# Reading a Nanobody Interface on a CAP-Gly Domain

The target is a CAP-Gly domain-containing protein from the gut fungus Piromyces, or possibly one domain of it. CAP-Gly domains are best known for helping proteins attach to microtubules.

Target sequence: MASRKRLSSMSSTSSNNEEIPINSIVKVKSTGLEGILLYAGKTDFKDGIWYGIRLFNEGQGKNNGSVNGVYYFDCPPNSGVFVLRKNIELIEAYNPAPVVNQFTPPQSPYGIT

The binder is a nanobody, a single antibody domain that meets its target mainly through three loops, CDR1, CDR2 and CDR3. Both chains are numbered sequentially from their first residue, not by an antibody scheme.

Starting binder sequence: DVQLQESGGGLVQAGGSLRLSCAASGSISSFKVIGWWRQAPGKEREFVARIFRGGRTQLADSVKGRFTISIDSAENTLALQMNRLKPEDTAVYYCFAYDSRSYWGQGTQVTVSS

Structure prediction before any mutation:
Amino acid sequence: MASRKRLSSMSSTSSNNEEIPINSIVKVKSTGLEGILLYAGKTDFKDGIWYGIRLFNEGQGKNNGSVNGVYYFDCPPNSGVFVLRKNIELIEAYNPAPVVNQFTPPQSPYGIT
Amino acid sequence: DVQLQESGGGLVQAGGSLRLSCAASGSISSFKVIGWWRQAPGKEREFVARIFRGGRTQLADSVKGRFTISIDSAENTLALQMNRLKPEDTAVYYCFAYDSRSYWGQGTQVTVSS
């Protein structure tokens, strides 16, 4: 599996740094609803790149991660939405499991400094 | 499975203060984010305040300067100090946490009378 990180060695323009990783916490600007980004790509229902979000508040969405019988992502009924990139605000980028806490006890003194 | 339990809601006059608490059955420091949302009658649930893992905080614009969010690690509780309360702060307040799943509390009613 090729690493995308090596492609960033060129002089940066900040537009590519606006990509939102899958599993990031995001906000739908038009509604204020928040959730987890689980899909980014083309869809059968409309042209363009669409972003599938599983909302934190179940029942406030429009789909279950499938539209017209085409599967895109897992989510409970009425808890998914698809939006365009411009309608998304990044709240917290996906952060893979932190190695820093590997050897801390269950009740960690982490954060005491 | 994580359980969240809110307390501290009630009736208060405008200009008054309340402190909400949320007790968690699991370690609060392990969540990616923990915070408060609220829902007024006939309205959608809206963000109030949160703490991300690492300690960064965020508050909704409507409550900045009036509300303070904190974690008591020894008590394993999340707190929301609400000062200078206004009638528009009237809502059910929900504790919310996320790690790989979402967890919601049952809610506690806050009513601010004029």

The site on the target combines greasy residues (Ile25, Ile36, Phe56, Ile91), two acids (Glu34, Glu92), a basic Arg54 and a polar loop around Tyr94 and Asn95. In the starting binder, Arg50 and Arg56 form salt bridges with Glu34 and Glu92. Phe52 lies against Ile91 and Glu92, Val33 against Ile25, and Trp37 against Glu34. Phe96, Tyr98 and Trp104 gather around Phe56.

Structures and outcomes alike are computed; no change in binding has been measured. Each step tries mutations on the current lead, which is the best design so far.

## Step 1: positions 53, 56 and 102

In the starting binder, Arg53 in CDR2 has no lasting contact with the target. Its neighbor Arg56 hydrogen-bonds to the backbone of Ile91 and forms a salt bridge with Glu92, while Ser102 in CDR3 only grazes Phe56. Is the interaction likely to be reinforced by Arg53→Ile, Arg56→Leu and Ser102→Pro together?

No, it is predicted to be undermined, and the starting binder stays the lead. The modelled binder takes up a different arrangement, with Leu56 against Pro76, Pro102 against Glu92 and Ile53 just reaching Phe56. A likely factor is that uncharged leucine cannot keep a salt bridge with Glu92.

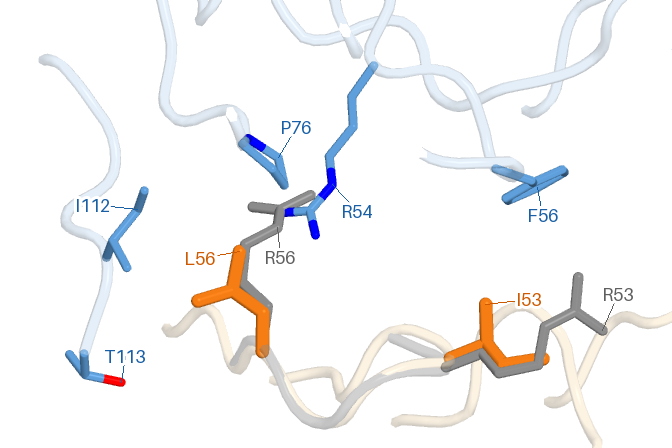
Close-up of Arg56→Leu and Arg53→Ile, with the old side chains in gray, the new ones in orange, and the target's Arg54, Phe56, Pro76, Ile112 and Thr113 in blue. Throughout, dashed lines are the polar contacts of just the one model drawn; the discussion ignores those that don't recur across predictions.

## Step 2: positions 50, 98 and 102

Arg50 in CDR2 holds its salt bridge with the target's Glu34. In CDR3, Tyr98 lies against Ile36 and Phe56, and Ser102 touches Phe56 lightly. If Arg50→Tyr, Tyr98→Met and Ser102→His were the only differences from the current lead, would binding remain the same?

No, it is predicted to decrease by a large margin, so the lead is unchanged. The model settles on no trustworthy arrangement, so no new contacts can be read. Losing the positive charge opposite Glu34 probably contributes, though the three mutations cannot be separated.

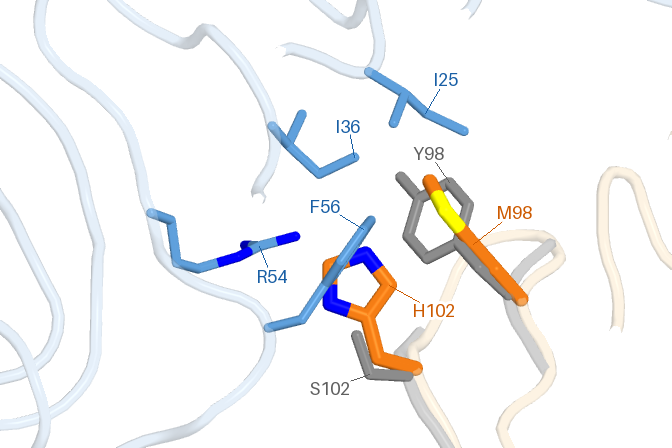
Close-up of Tyr98→Met and Ser102→His, with the variant laid onto the earlier pose and the target's Ile25, Ile36, Arg54 and Phe56 shown.

## Step 3: positions 56 and 102

Arg56 is still bound to the backbone of Ile91 and to the acid of Glu92, and Ser102 still has only its faint contact with Phe56. How does the variant with Arg56→Phe and Ser102→Tyr stack up against the current lead on binding?

It is predicted to fall behind, and the lead stays as it was. The binder again shifts to a different arrangement. Phe56 now lies against the target's Arg54, Asp74, Cys75 and Pro76, while Tyr102 rests on Ile25 and Glu92. Both new side chains find neighbors, but phenylalanine, like leucine before it, has no charge to offer Glu92, which may be part of the cost.

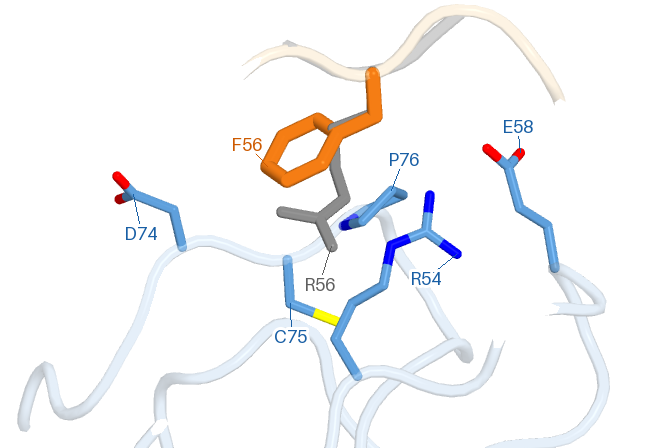
Close-up of Arg56→Phe, with the old binder laid onto the new pose and the target's Arg54, Glu58, Asp74, Cys75 and Pro76 shown.

## Step 4: positions 57 and 100

Thr57, at the end of CDR2, has no lasting contact with the target, and Ser100 in CDR3 merely skims Arg54. Is the interaction likely to be reinforced by Thr57→Ile and Ser100→Thr?

Yes, it is predicted to be reinforced, and this variant becomes the current lead, carrying Ile57 and Thr100 forward. The contacts do not explain why: Ile57 still has no steady partner, and Thr100 skims Arg54 just as serine did. Nor can the gain be assigned to one mutation or the other.

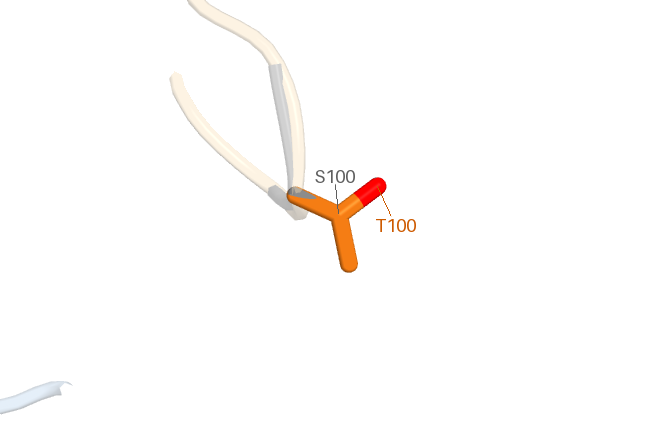
Close-up of Ser100→Thr, with the old binder laid onto the new pose and no target residue close enough to be drawn.

## Step 5: positions 50, 52 and 98

In the new lead, Arg50 pairs with Glu34, Phe52 lies against Ile91 and Glu92, and Tyr98 covers Ile36 and Phe56. If Arg50→Lys, Phe52→Met and Tyr98→Lys were the only differences from the current lead, would binding remain the same?

No, a large decrease is predicted, and the lead stands. There is no dependable modelled arrangement to inspect. Lysine keeps the positive charge at position 50, so loss of charge there cannot be the explanation. A more plausible one is the loss of two aromatic side chains from a greasy surface.

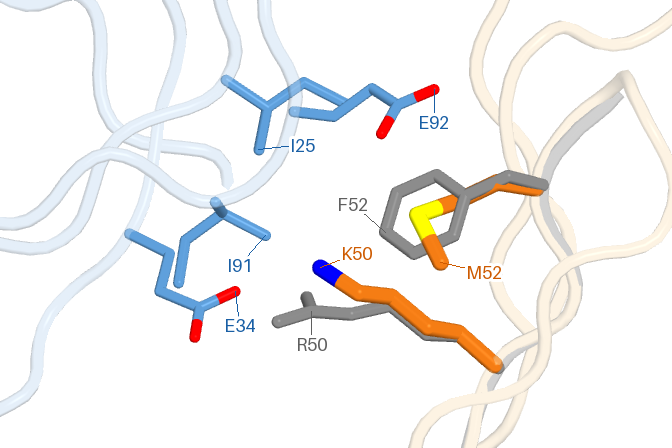
Close-up of Arg50→Lys and Phe52→Met, with the variant laid onto the earlier pose and the target's Ile25, Glu34, Ile91 and Glu92 shown.

## Step 6: positions 50, 98 and 102

The same lead is tested again at Arg50, the partner of Glu34, at Tyr98, which lies on Ile36 and Phe56, and at Ser102, which brushes Phe56. How does the variant with Arg50→Tyr, Tyr98→Phe and Ser102→Trp stack up against the current lead?

It is predicted to be far behind, so nothing is carried forward. Once more the model offers no reliable arrangement. Here position 98 stays aromatic, which makes the missing charge opposite Glu34 a reasonable suspect, though bulky Trp102 could also be at fault.

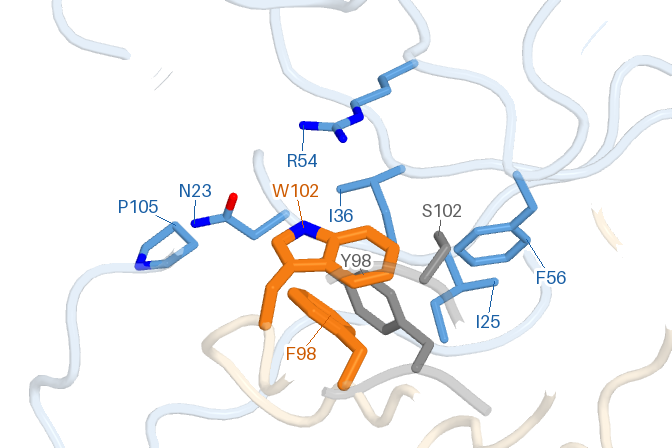
Close-up of Tyr98→Phe and Ser102→Trp, with the target's Asn23, Ile25, Ile36, Arg54, Phe56 and Pro105 shown.

## Step 7: positions 96 and 98

Phe96 and Tyr98, both in CDR3, lie against the target's Phe56, and Tyr98 also reaches Ile36. Is the interaction likely to be reinforced by Phe96→Leu and Tyr98→Ala?

No, it is predicted to be badly undermined, and the lead remains. Leu96 and Ala98 both still meet Phe56, but the contact with Ile36 is gone. The binder shifts, and Lys32 gains Asn23, Trp37 gains Phe56 and Phe52 gains Ile25. Alanine's small size probably explains the lost reach to Ile36, but the new contacts make the size of the drop hard to account for.

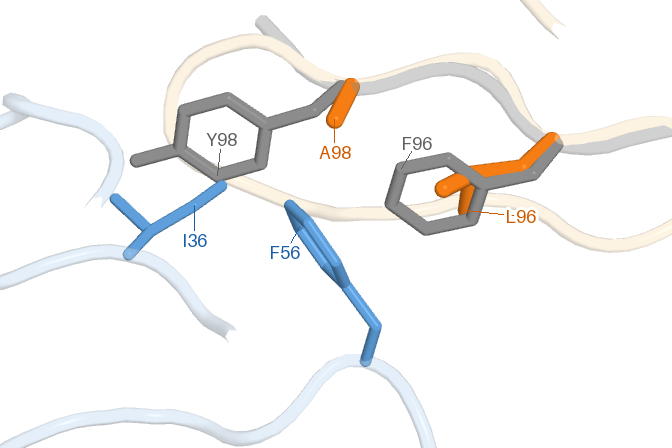
Close-up of Tyr98→Ala and Phe96→Leu, with the old binder laid onto the new pose and the target's Ile36 and Phe56 shown.

## Step 8: positions 32 and 96

Lys32 in CDR1 has only a slight contact with the target's Tyr94, and Phe96 lies against Phe56. If Lys32→Gln and Phe96→Leu were the only differences from the current lead, would binding remain the same?

Yes, it is predicted to stay about the same, so the lead is not replaced. Gln32 now lies against Tyr94 and Asn95, and its side chain hydrogen-bonds to the backbone of Asn95. Leu96 keeps its place on Phe56. The binder shifts a little, adding contacts from Trp37 to Phe56, from Glu44 to Gln60 and from the backbone of Arg45 to Asn57. Why these additions bring no predicted gain is unclear.

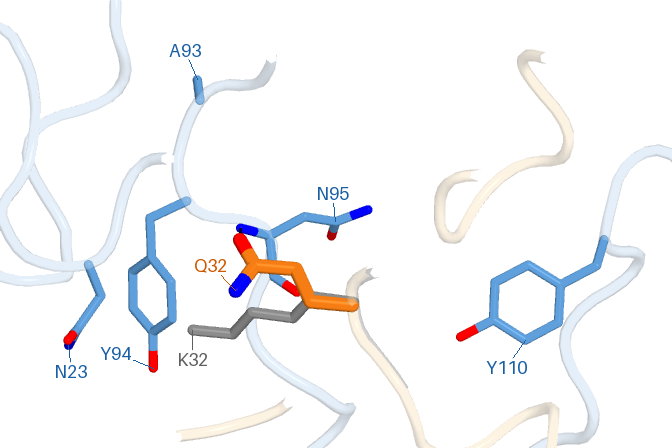
Close-up of Lys32→Gln, with the old binder laid onto the new pose and the target's Asn23, Ala93, Tyr94, Asn95 and Tyr110 shown.

## Step 9: positions 32, 98 and 100

The lead still has Lys32 near Tyr94, Tyr98 on Ile36 and Phe56, and Thr100 skimming Arg54. How does the variant with Lys32→Leu, Tyr98→Phe and Thr100→Ser stack up against it?

It is predicted to sit behind, and the lead is kept. Leu32 has no lasting contact, Phe98 keeps Ile36 but loses Phe56, and Ser100 behaves much like threonine. Trp104 also gives up its hydrogen bond to the backbone of Phe56, despite new contacts from Trp37, Arg45 and Arg53. Leucine's side chain cannot hydrogen-bond, which may suit it poorly to the polar loop near position 32.

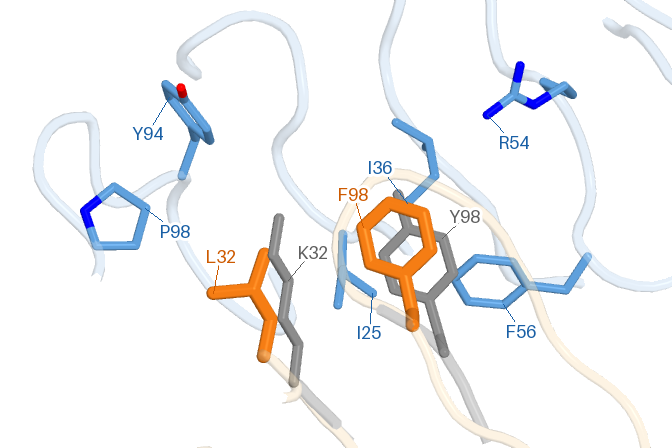
Close-up of Tyr98→Phe and Lys32→Leu, with the target's Ile25, Ile36, Arg54, Phe56, Tyr94 and Pro98 shown.

## Step 10: positions 52, 101 and 102

Phe52 lies against Ile91 and Glu92, Arg101 in CDR3 has no steady contact, and Ser102 lightly meets Phe56. Is the interaction likely to be reinforced by Phe52→Leu, Arg101→Lys and Ser102→Arg?

No, it is predicted to be strongly undermined, and the lead holds. The arrangement is different: Leu52 now lies against Ile36, and Lys101 still touches nothing steadily. Arg102 gains a salt bridge with Glu92 and a hydrogen bond to the backbone of Ile91. Those attractive contacts evidently do not rescue the prediction. Leucine's smaller, non-aromatic side chain may be part of the loss.

## Step 11: positions 32, 96 and 98

Lys32 is near Tyr94, Phe96 lies on Phe56, and Tyr98 spans Ile36 and Phe56. If Lys32→Gln, Phe96→Leu and Tyr98→Ala were the only differences from the current lead, would binding remain the same?

No, it is predicted to increase, and this variant becomes the current lead with all three mutations. Gln32 lies against Ile25 and Tyr94 and hydrogen-bonds to the backbone of Asn23. Leu96 and Ala98 both rest on Phe56, Phe52 adds Ile25, and Arg53 now hydrogen-bonds to Asn95.

Two earlier steps help to separate the mutations. Without Gln32, the Leu96 and Ala98 pair was predicted far worse; without Ala98, the Gln32 and Leu96 pair was about level. Gln32 and Ala98 therefore seem to depend on each other, perhaps because the polar glutamine suits the loop once the bulky tyrosine is gone.

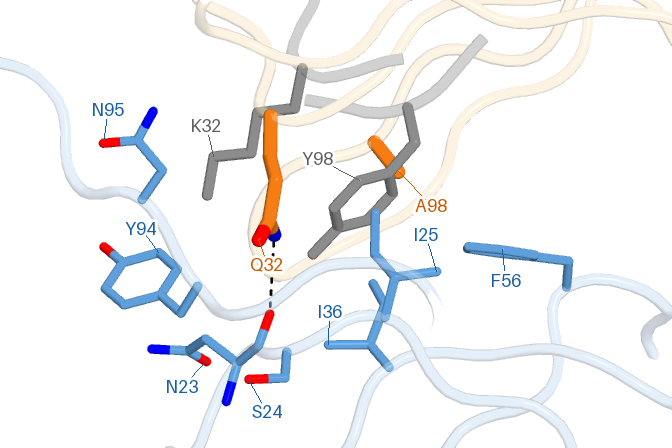
Close-up of Lys32→Gln and Tyr98→Ala, with the target's Asn23, Ser24, Ile25, Ile36, Phe56, Tyr94 and Asn95 shown.

## Step 12: positions 53 and 98

In this lead, Arg53 hydrogen-bonds to Asn95 through both its backbone and its side chain, and lies against Asn95, Pro96 and Ala97. Ala98 rests on Phe56. How does the variant with Arg53→Leu and Ala98→Phe stack up against the current lead?

It is predicted to be far behind, so the lead is unchanged. Leu53 keeps only a contact with Asn95, while Phe98 leaves Phe56 for Asn23, Ile25 and Ile36. Gln32 moves its hydrogen bond from Asn23 to Asn95, and Ser102 loses Phe56. Leucine's side chain cannot replace arginine's hydrogen bond, a likely part of the loss.

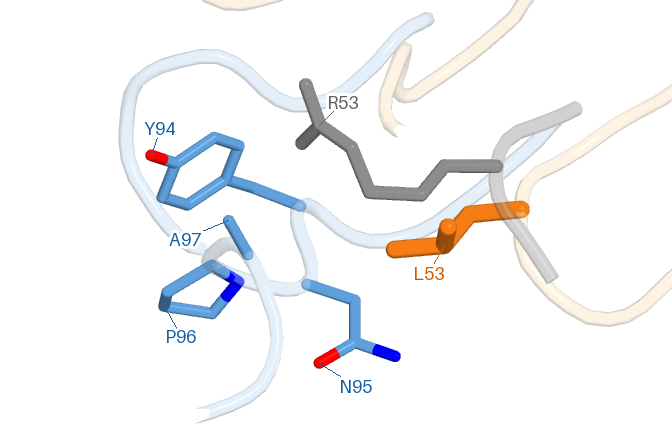
Close-up of Arg53→Leu, with the target's Tyr94, Asn95, Pro96 and Ala97 shown.

## Step 13: positions 52, 96 and 102

Phe52 now lies against Ile25, Ile91 and Glu92, while Leu96 and Ser102 both rest on Phe56. Is the interaction likely to be reinforced by Phe52→Leu, Leu96→Phe and Ser102→Asn?

No, a large loss is predicted, and the lead stays. Asn102 gains hydrogen bonds to Arg54 and to the backbone of Leu55, and Phe96 still meets Phe56. Leu52, however, keeps only Glu92, and Arg53 loses its backbone hydrogen bond to Asn95. The smaller leucine probably covers the two isoleucines less well.

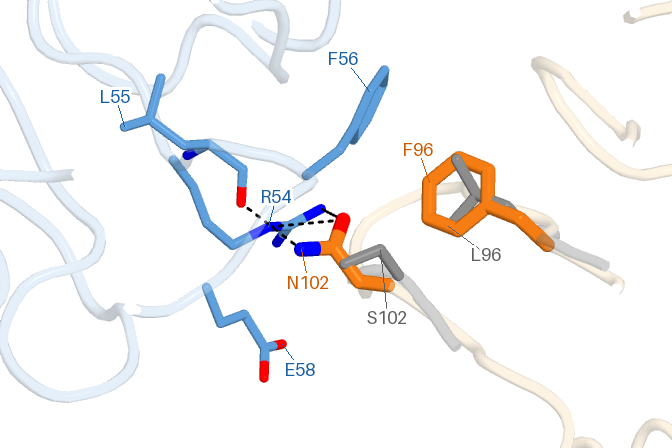
Close-up of Ser102→Asn and Leu96→Phe, with the target's Arg54, Leu55, Phe56 and Glu58 shown.

## Step 14: positions 52, 53 and 101

Phe52 covers Ile25, Ile91 and Glu92, and Arg53 holds Asn95 and its neighbors. Arg101 lies against the target's Arg54, placing two positive charges close together. If Phe52→Leu, Arg53→Ile and Arg101→Gly were the only differences from the current lead, would binding remain the same?

No, it is predicted to decrease sharply, and the lead survives. Leu52 keeps only Glu92, Ile53 only Asn95, and Gly101 has just a trace of contact with Ile36 and Arg54. Removing the like charges should help in principle, but any benefit appears outweighed by the greasy and polar contacts lost in CDR2.

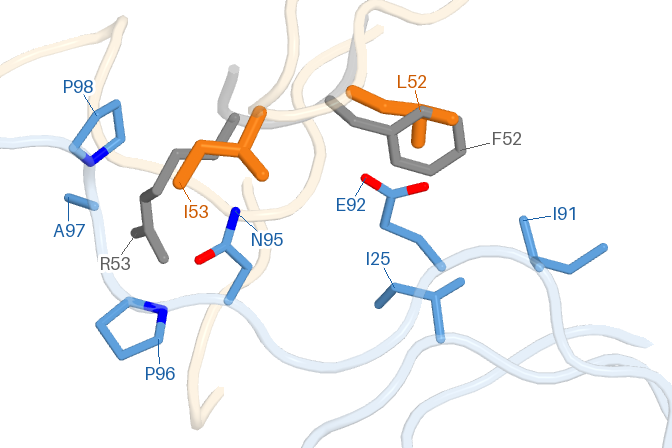
Close-up of Arg53→Ile and Phe52→Leu, with the target's Ile25, Ile91, Glu92, Asn95, Pro96, Ala97 and Pro98 shown.

## Step 15: positions 53, 56 and 102

Arg53 is bound to Asn95, Arg56 to the backbone of Ile91 and the acid of Glu92, and Ser102 rests on Phe56. How does the variant with Arg53→Tyr, Arg56→Asp and Ser102→Pro stack up against the current lead?

It is predicted to be behind, and the lead is retained. Tyr53 keeps contact with Asn95 but not its hydrogen bonds, Asp56 has no steady partner, and Pro102 meets Arg54 and Phe56. Phe52 also loses Ile25. Aspartate is negative, as is Glu92, so repulsion probably replaces attraction there.

## Step 16: positions 32, 52 and 100

Gln32 hydrogen-bonds to the backbone of Asn23 and lies against Ile25 and Tyr94. Phe52 covers Ile25, Ile91 and Glu92, and Thr100 lightly meets Asn23, Ile36, Leu38 and Arg54. Is the interaction likely to be reinforced by Gln32→Arg, Phe52→Leu and Thr100→Ser?

No, it is predicted to be heavily undermined, leaving the lead in place. The model gives no arrangement worth trusting, so the new contacts are unknown. The loss of Phe52's aromatic bulk is a plausible contributor, but the result does not isolate it.

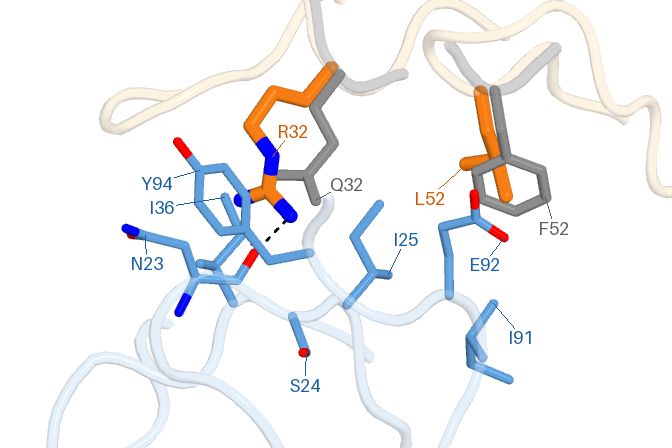
Close-up of Gln32→Arg and Phe52→Leu, with the target's Asn23, Ser24, Ile25, Ile36, Ile91, Glu92 and Tyr94 shown.

## Step 17: positions 32, 53 and 56

All three residues form hydrogen bonds in the lead: Gln32 with Asn23, Arg53 with Asn95, and Arg56 with Ile91, alongside its salt bridge with Glu92. If Gln32→Leu, Arg53→Ile and Arg56→Leu were the only differences from the current lead, would binding remain the same?

No, it is predicted to fall a long way, and the lead is kept. Again there is no reliable arrangement to read. Three greasy side chains that cannot hydrogen-bond replace three polar ones, which probably leaves the target's polar groups and Glu92 without partners.

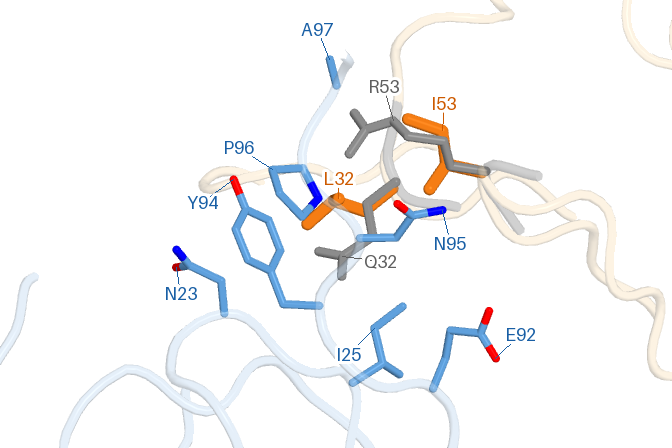
Close-up of Gln32→Leu and Arg53→Ile, with the variant laid onto the earlier pose and the target's Asn23, Ile25, Glu92, Tyr94, Asn95, Pro96 and Ala97 shown.

## Step 18: positions 99, 100 and 102

These three CDR3 residues differ in their grip. Asp99 just reaches Ile36 and Tyr94, Thr100 has faint contacts with Asn23, Ile36, Leu38 and Arg54, and Ser102 rests on Phe56. How does the variant with Asp99→Gly, Thr100→Pro and Ser102→Val stack up against the current lead?

It is predicted to be ahead, and it becomes the current lead with all three mutations. Val102 lies against Ile36, Arg54 and Phe56, while Gly99 and Pro100 keep only faint contacts. The binder shifts: Gln32 trades Asn23 for Asn95, Ile34 gains Phe103, and Arg101 is no longer crowded against Arg54. Valine's greasy side chain probably suits Ile36 and Phe56 better than serine, but the three mutations share the credit.

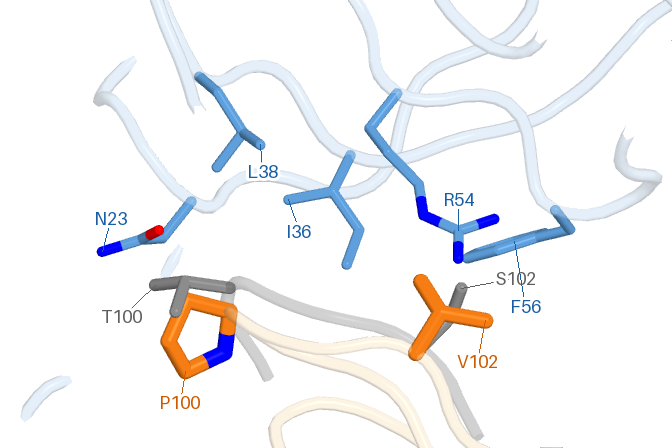
Close-up of Ser102→Val and Thr100→Pro, with the old binder laid onto the new pose and the target's Asn23, Ile36, Leu38, Arg54 and Phe56 shown.

## Step 19: positions 29, 50 and 51

In this lead, Ser29 in CDR1 and Ile51 in CDR2 both lie against the target's Phe103, and Arg50 keeps its salt bridge with Glu34. Is the interaction likely to be reinforced by Ser29→Leu, Arg50→Asp and Ile51→Leu?

No, it is predicted to be severely undermined, and the lead does not change. No dependable arrangement emerges from the model. Aspartate puts a negative charge where arginine faced the negative Glu34, so repulsion is a likely part of the loss.

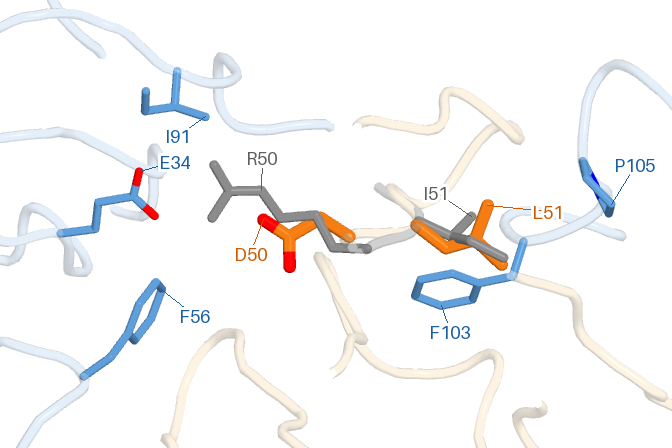
Close-up of Arg50→Asp and Ile51→Leu, with the variant laid onto the earlier pose and the target's Glu34, Phe56, Ile91, Phe103 and Pro105 shown.

## The design that comes out best

The best design overall is the lead from step 18, predicted to bind far better than the starting binder. It differs from the start by Lys32→Gln, Thr57→Ile, Phe96→Leu, Tyr98→Ala, Asp99→Gly, Ser100→Pro (by way of threonine) and Ser102→Val.

Final binder sequence: DVQLQESGGGLVQAGGSLRLSCAASGSISSFQVIGWWRQAPGKEREFVARIFRGGRIQLADSVKGRFTISIDSAENTLALQMNRLKPEDTAVYYCLAAGPRVYWGQGTQVTVSS

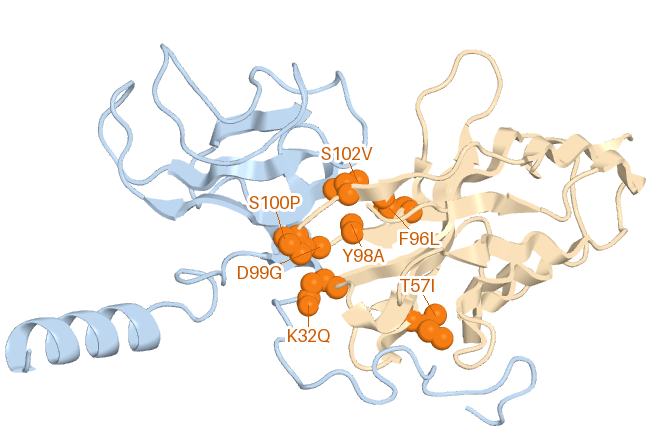
The whole final complex, with the target in pale blue, the binder in pale orange, and the side chains that differ from the start as orange spheres.

## What this target wants from a binder

The predictions favor positive charge in CDR2 facing the target's acids. Arg50 pairs with Glu34, and Arg56 pairs with Glu92 while also bonding to the backbone of Ile91. Every set that replaced either one was predicted to lose. Even lysine at 50 came in a losing set, though with two other mutations, so arginine is the safer choice. An acid at either position looks especially unwise.

Between them, Phe52 covers Ile25, Ile91 and Glu92. Leucine and methionine there appeared only in sets predicted far worse, which favors keeping a large aromatic, though neither was tried alone. Arg53 had no steady contact at first but later holds the loop at Asn95, and isoleucine, leucine and tyrosine all came in losing sets.

In CDR1, the polar loop favors glutamine at 32, the best-isolated lesson here: with Leu96 and Ala98 in place, it turns a large predicted loss into a gain. Ala98 in turn pays off only alongside Gln32. Leucine or arginine at 32 came only in losing sets.

Around Phe56, the predictions favor compact, greasy CDR3 side chains: Leu96, Ala98 and Val102. At 102, proline, histidine, tyrosine, tryptophan, arginine and asparagine all came in losing sets, but always with other mutations, so valine's advantage is only suggested. Trp37 and Trp104 also meet Phe56 and were never varied. Finally, Ser29, Ile34, Ile51 and Ile71 surround Phe103, and Ile57 lies against Pro106, contacts worth preserving in any further design.